User: The target is PurS, a subunit of bacterial phosphoribosylformylglycinamidine synthase: MYRAKIHVTLKKSVMDPQGATIRTALESMGYNGIHNVRMGKYLELDIDRPERKDAEKEVDEMCDRLLSNPVIEKYTYELEALK

The starting binder is a nanobody: QVQLVESGGGLVQAGDSLRLSCAASGRTSYLTAMAWFRQAPGKEREFVAAIILLDGTTYYADSVRGRFTISKDNAKNTVNLRMNSLKSEDTAIYYCAAFTGLNFNFIPDPGAYRYWGQGTQVTVSS

Structure prediction before any mutation:
Amino acid sequence: MYRAKIHVTLKKSVMDPQGATIRTALESMGYNGIHNVRMGKYLELDIDRPERKDAEKEVDEMCDRLLSNPVIEKYTYELEALK
Amino acid sequence: QVQLVESGGGLVQAGDSLRLSCAASGRTSYLTAMAWFRQAPGKEREFVAAIILLDGTTYYADSVRGRFTISKDNAKNTVNLRMNSLKSEDTAIYYCAAFTGLNFNFIPDPGAYRYWGQGTQVTVSS
């Protein structure tokens, strides 16, 4: 069994409206000089596969097909073997 | 590989109703939302309406809220836009678009849609 640790973030060229809202809120609280706030998603899931290669293939498919929007987002993931 | 085909456009008079349909084919199981955008001459493509395919949640541009209704037909793999009380400012090419992933904050953004139809013309005469 493997634990997938997945990060999904917006591509650099995509404007992040949540990040912009957070930056405005931080400035209103007195934190000045804040730039380029970007929101991302972190997901963990455990996948029951005997070999790392099979787990990697399926996690990559999940990221490409559901967990990200490849037009506007990029993803990275790591697999951790579980006992 | 998703193909979208719009139908139902035409010439109508102000106050009339019209129904657009969008048939999706190919690897449609990856789609998480479908939407309608429109583009009038000399204007940018603007969001009209969207539906989340999993749960049926709908979104509407303010300019069409209460007049247009988006719906899906799972048996036919189609999404429909019923347009009531049409106005001359509704004249545009209407595009069907399909969305992947779960970042629905980007539903109104045409730059977030992976698949597009060729469009269908709607003309509303006064």
């Amino acid at each position: 069994m493997y634990r997938a640790k997945i990060h999904v973030t917006l591509k650099k060229s995509v404007m992040d409206p949540q990040g912009a809202t957070i930056r405005t809120a931080l400035e209103s609280m007195g934190y000045n000089g804040i730039h380029n706030v970007r929101m991302g998603k972190y997901l963990e899931l455990d996948i029951d596969r005997p070999e790392r290669k099979d787990a990697e293939k399926e996690v990559d498919e999940m990221c490409d097909r559901l967990l990200s929007n490849p037009v506007i987002e990029k993803y990275t993931y790591e697999l951790e073997a579980l006992k | 590989q998703v193909q979208l085909v719009e139908s139902g456009g035409g010439l109508v008079q102000a106050g009339d109703s019209l129904r657009l349909s969008c048939a999706a084919s190919g690897r449609t199981s990856y789609l998480t939302a479908m939407a309608w955008f429109r583009q009038a001459p000399g204007k940018e493509r603007e969001f009209v309406a969207a539906i989340i395919l999993l749960d049926g949640t709908t979104y509407y541009a303010d300019s069409v809220r209460g007049r247009f209704t988006i719906s899906k037909d799972n048996a036919k793999n189609t999404v429909n836009l019923r347009m009531n009380s049409l106005k001359s400012e509704d004249t545009a090419i209407y595009y069907c678009a399909a969305f992947t992933g779960l970042n629905f904050n980007f539903i109104p953004d045409p730059g977030a849609y992976r698949y597009w139809g060729q469009g269908t013309q709607v003309t509303v005469s006064s």

How does it sit on the target?

Model: Mostly through CDR3, with residues numbered sequentially along each chain. The binder's Phe106 rests against the target's Leu10, Val14, Pro17 and Ile72, and its Leu102 against Leu66. Thr100, Ala112 and Arg114 meet the target's loop from Asn69 to Ile72, while Asn103 and Asn105 hydrogen-bond to the target's Glu73 and Gln18. From CDR1, Arg27 and Tyr30 lie beside the target's Arg65.

All structures and effects on binding here are computed, not measured. Each trial mutates the binder and is compared with the reference, the best design so far.

User: Is Gly101Gln better, worse or a tie?

Model: Far worse, by prediction. Gly101 in CDR3 grazes the target's Leu66, Ser68 and Asn69, where a helix runs into a loop. With glutamine, no reliable binding arrangement emerges, perhaps because there is no room for a side chain.

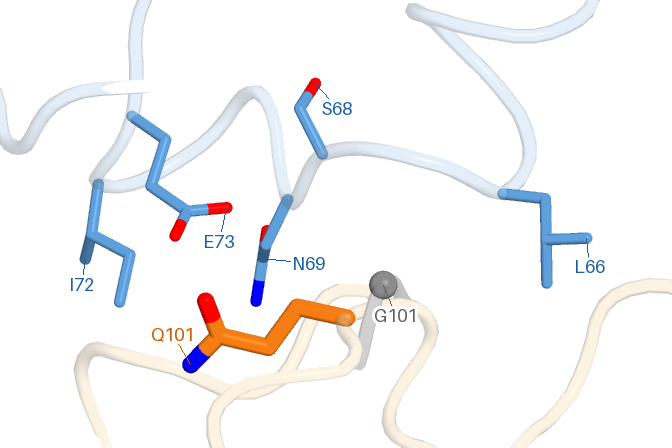
Gly101Gln near the target's Leu66, Ser68 and Asn69, with the old side chain in gray, the new one in orange and target residues in blue. The close-ups each come from a single predicted structure, whose polar contacts are dashed; a bond that most other predictions lack is treated as absent in the text.

User: Does Tyr30Asn hurt binding?

Model: No, predicted binding is essentially unchanged. Tyrosine both leans on the target's Arg65 and hydrogen-bonds to it, whereas asparagine only leans on it. That bond seems dispensable, and the reference stays.

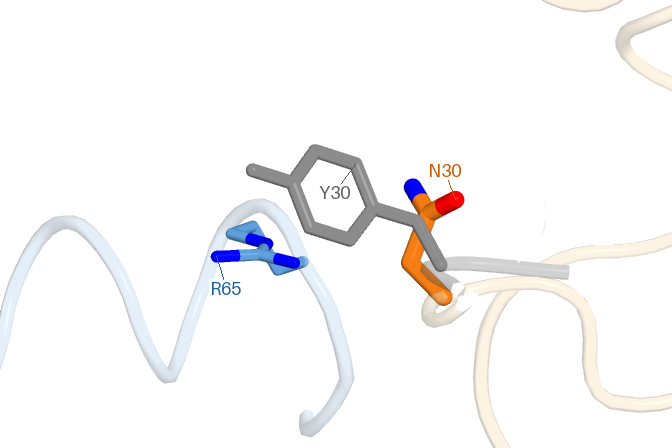
Tyr30Asn beside the target's Arg65.

User: Does Thr100Asp compromise recognition of the target?

Model: Yes, predicted recognition suffers badly. Thr100 makes a backbone hydrogen bond to the target's Asn69, and the aspartate variant cannot be placed with confidence. A charge may be costly so close against this loop.

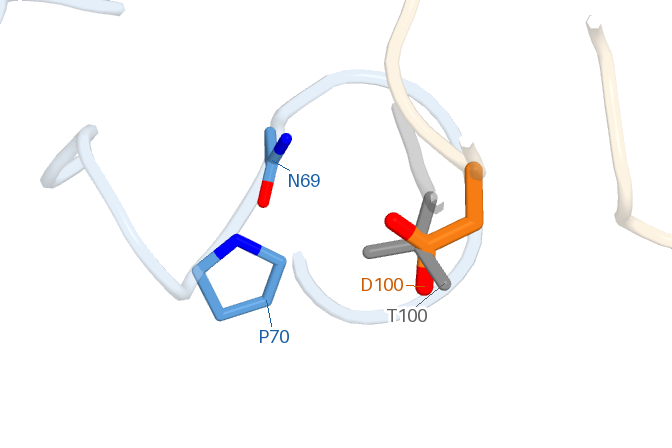
Thr100Asp with the target's Asn69 and Pro70.

User: Would Arg27Lys leave binding unaffected?

Model: Yes, essentially unaffected in the prediction. Either residue puts a positive charge near the target's Arg65, so any repulsion presumably persists. Arg27 stays.

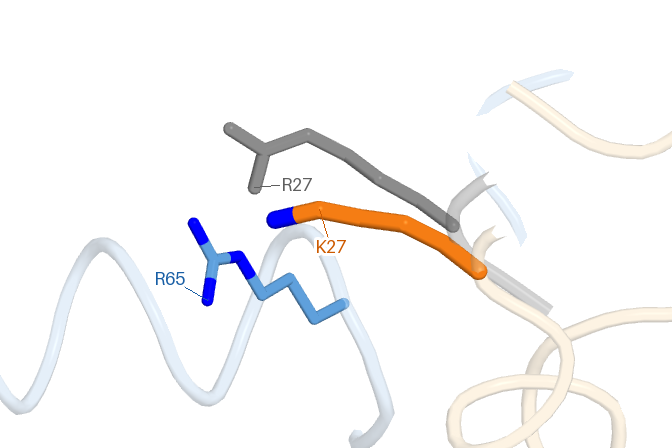
Arg27Lys near the target's Arg65.

User: What does Leu102Lys do to binding?

Model: It is predicted to weaken binding greatly. Leucine lies against the target's Leu66, while the lysine variant finds no dependable fit. A charged group probably suits that hydrophobic contact poorly, especially with the target's Lys41 nearby.

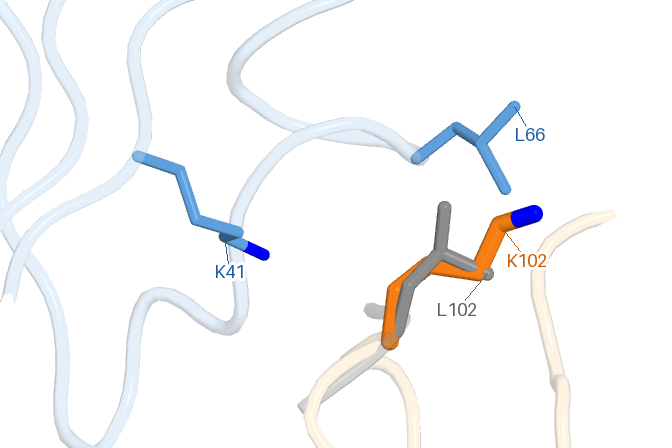
Leu102Lys, laid onto the earlier design's pose, with the target's Lys41 and Leu66.

User: How would you tag Phe106Trp: better, worse or tie?

Model: Worse, as computed. Phenylalanine nestles among the target's Leu10, Val14, Pro17 and Ile72, and with tryptophan the binding arrangement becomes uncertain. The larger double ring may not fit that hydrophobic patch.

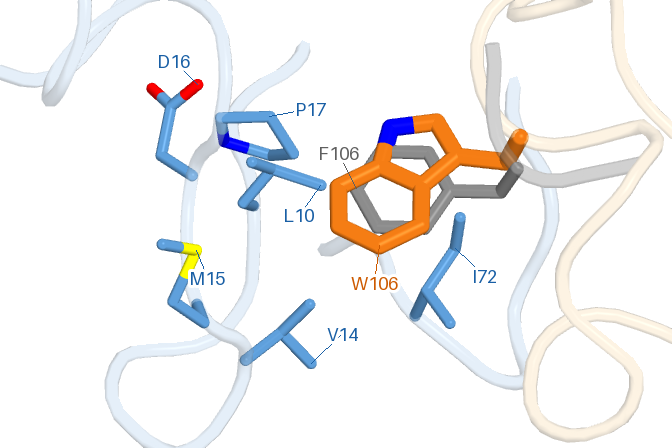
Phe106Trp among the target's Leu10, Val14, Met15, Asp16, Pro17 and Ile72.

User: Does Leu102Phe hurt binding?

Model: No, it is predicted to help, and this variant becomes the reference. The ring keeps the contact with the target's Leu66 and also reaches Leu67, suggesting that the helix rewards broader hydrophobic cover.

Other binder residues adjust too. Thr100 trades its bond to the target's Asn69 for one to the Ser68 backbone, Gly101 forms a backbone-to-backbone hydrogen bond with Leu66, and Arg114 settles against Pro70.

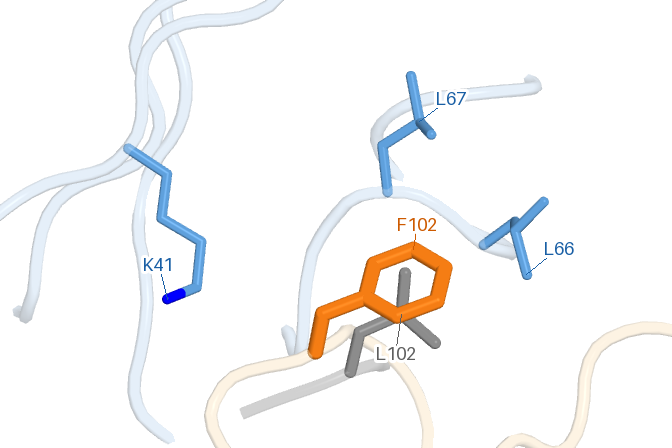
Leu102Phe with the target's Lys41, Leu66 and Leu67.

User: Is recognition compromised by Gly101Asp?

Model: Yes, severely, according to the prediction. In the reference, Gly101 lies close enough to bond to the backbone of the target's Leu66. Aspartate leaves no trustworthy pose, so even a side chain shorter than glutamine's appears to obstruct that approach.

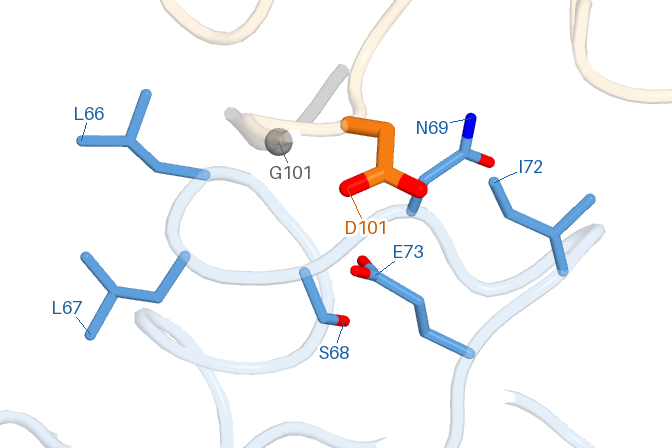
Gly101Asp, laid onto the earlier design's pose, beside the target's Leu66 to Asn69, Ile72 and Glu73.

User: Is it true that Tyr30Gly would leave binding unaffected?

Model: No, predicted binding rises, making this the new reference. Tyrosine presses on the target's Arg65, while glycine only brushes Arg65 and Leu66. The contacts do not explain the gain. Since asparagine tied earlier, glycine's flexibility or lack of a side chain may matter more than simply losing the ring.

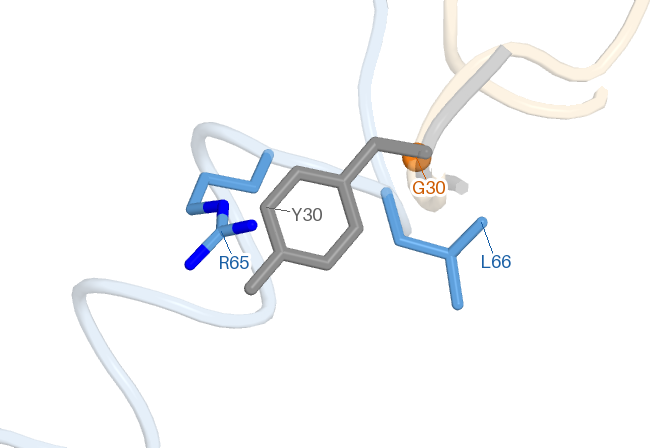
Tyr30Gly near the target's Arg65 and Leu66.

User: What does Gly111Leu do to binding?

Model: Nothing notable; predicted binding holds steady. Glycine and leucine alike only skim the target's Val71 and Ile72. This CDR3 position seems to have room for bulk but little to grip, and Gly111 stays.

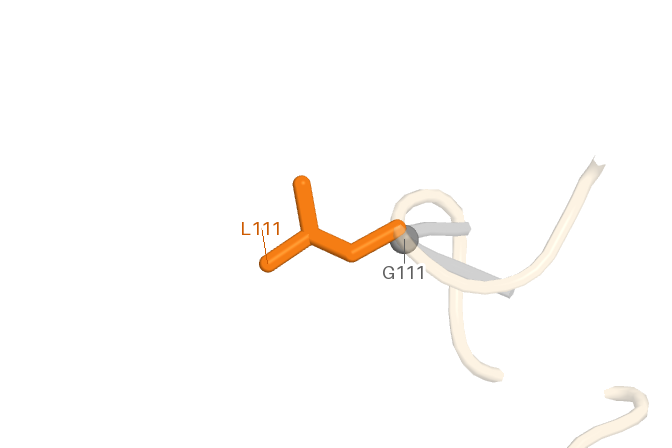
Close-up of Gly111Leu, with no target residue near enough to draw.

User: Does Asn105Ser come out better, worse or tied?

Model: Tied, in the prediction. Serine still touches the target's Gln18 but lacks asparagine's hydrogen bond to it. That bond apparently adds little, perhaps because water can replace it. The reference keeps Asn105.

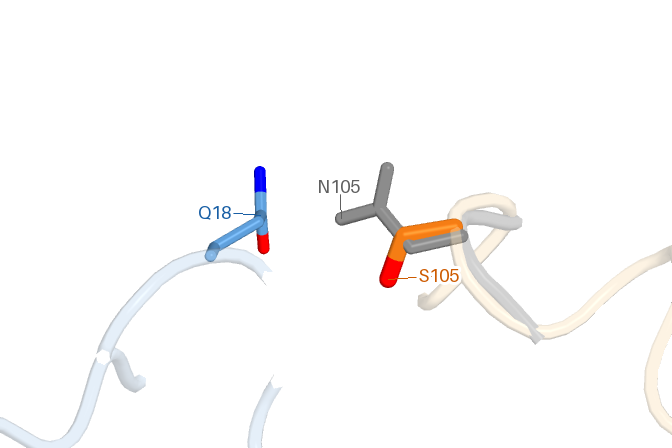
Asn105Ser beside the target's Gln18.

User: Does Phe99Ile harm binding?

Model: No, it brings a large predicted improvement and is carried into the reference. Both residues make only glancing contact with the target's Asn69, and the binder's Asn103 loses its hydrogen bond to Glu73, so the contacts cannot account for the result. The smaller, branched side chain might help CDR3 settle into a suitable shape.

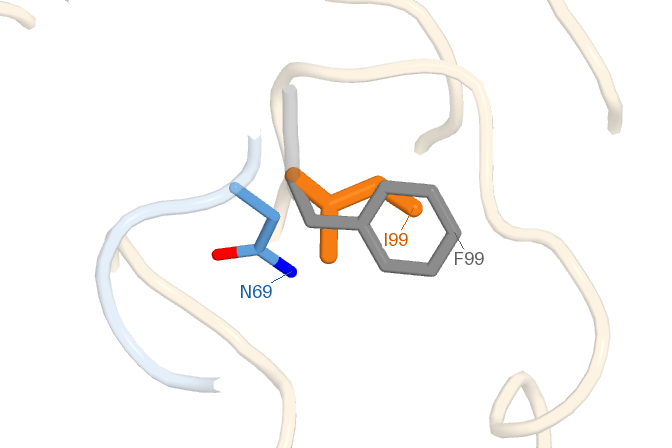
Phe99Ile near the target's Asn69.

User: Does Gly101Leu compromise recognition?

Model: Yes, predicted recognition falls sharply. Gly101 now makes backbone hydrogen bonds with the target's Leu66 and Ser68, and the leucine variant has no convincing placement. A nonpolar residue fares as badly as the polar ones, which points to size as the obstacle.

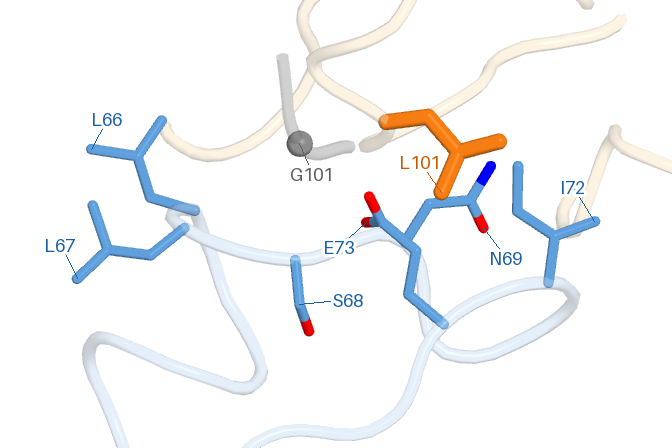
Gly101Leu, laid onto the earlier design's pose, beside the target's Leu66 to Asn69, Ile72 and Glu73.

User: Would binding be unaffected by Ala112Leu?

Model: No, it is predicted to drop steeply. Leucine keeps alanine's backbone hydrogen bond to the target's Asn69 and its contact with Ile72, and the binder's Asn103 now touches Ile72 as well. Those contacts leave the loss unexplained, though the extra bulk may strain the fit against the target's loop.

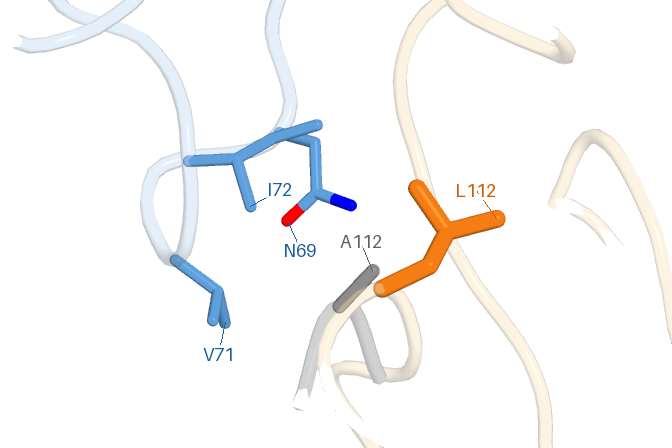
Ala112Leu with the target's Asn69, Val71 and Ile72.

User: What does Gly101Tyr do to binding?

Model: It weakens predicted binding drastically. Where glycine bonds to the backbone of the target's Leu66 and Ser68, tyrosine gives no dependable complex. Its ring probably cannot fit where the two chains run so close.

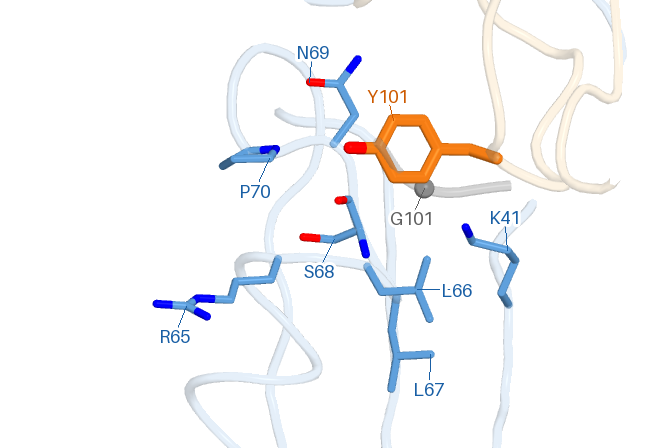
Gly101Tyr with the target's Lys41 and Arg65 to Pro70.

User: Better, worse or tie for Gly111Glu?

Model: A predicted tie, so the reference stands. Glycine grazes the target's Val71 and Ile72, and glutamate only Val71. With both leucine and a charged residue tolerated, this side chain likely points toward solvent.

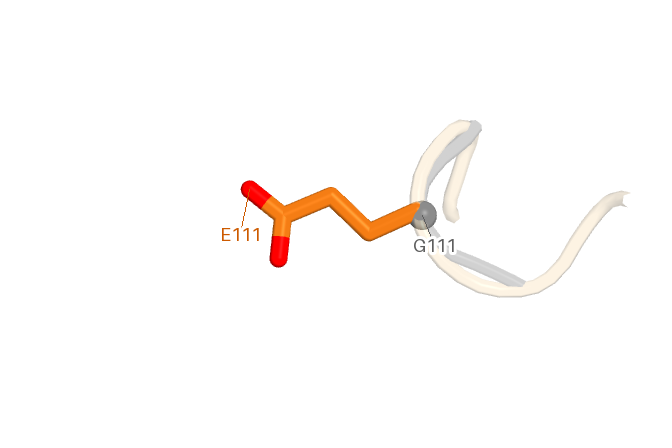
Close-up of Gly111Glu, with no target residue within drawing range.

User: Does Asn103Phe hurt binding?

Model: Yes, it is predicted to hurt. Asn103 lightly touches the target's Leu10, Lys41 and Glu73, whereas phenylalanine sits against Leu10 and Pro17. Meanwhile the binder's Phe106 loses contact with Leu10, and Asn105 gives up its bond to Gln18 while gaining contact with Pro17. The new ring seems to compete for a patch that Phe106 already covers.

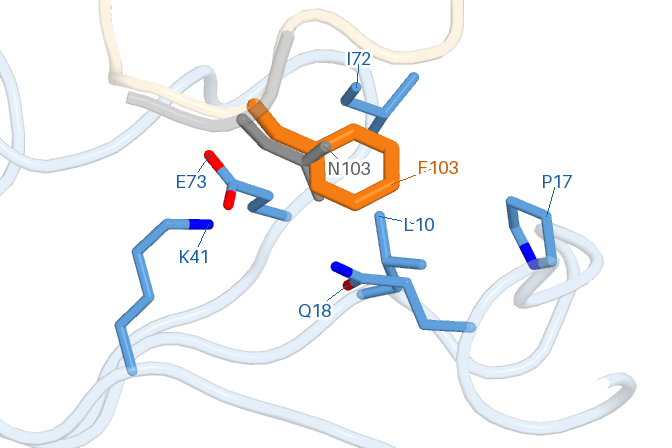
Asn103Phe among the target's Leu10, Pro17, Gln18, Lys41, Ile72 and Glu73.

User: Which design is best overall?

Model: The one carrying Tyr30Gly, Phe99Ile and Leu102Phe: QVQLVESGGGLVQAGDSLRLSCAASGRTSGLTAMAWFRQAPGKEREFVAAIILLDGTTYYADSVRGRFTISKDNAKNTVNLRMNSLKSEDTAIYYCAAITGFNFNFIPDPGAYRYWGQGTQVTVSS

It is predicted to bind far better than the starting design, with a confidently modelled interface.

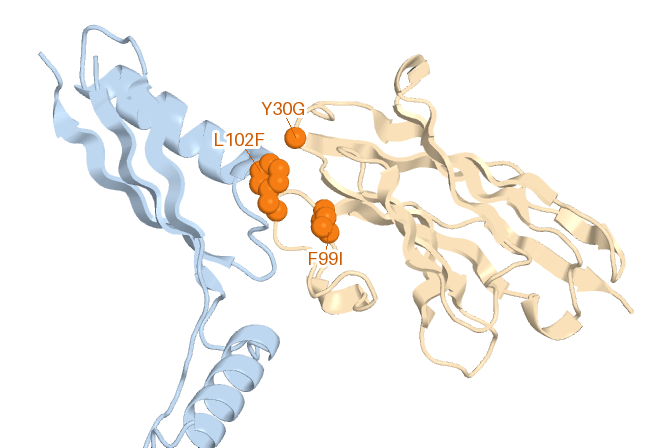
The whole final complex, with the target in pale blue, the binder in pale orange and side chains that differ from the start as orange spheres.

User: What does this target want from a binder?

Model: The predictions favor a close-fitting CDR3 with hydrophobic anchors. Phe102 covers the target's Leu66, Leu67 and Lys41, and Phe106 covers Leu10, Val14, Pro17 and Ile72. Gly101 lets the binder's backbone bond to the target's Leu66 and Ser68, helped by Thr100's bond to the Ser68 backbone. Small Ala112 fits against the target's Asn69 and Ile72. Arg114 rests on the target's Pro70 and Val71 and forms a salt bridge with Asp64, though no trial tests its contribution.

At the binder's edge, the predictions prefer isoleucine to phenylalanine at 99 and glycine to tyrosine at 30, while 27, 105 and 111 tolerate the mutations tried. They argue against any side chain at 101, aspartate at 100, lysine at 102, and added bulk at 103, 106 or 112.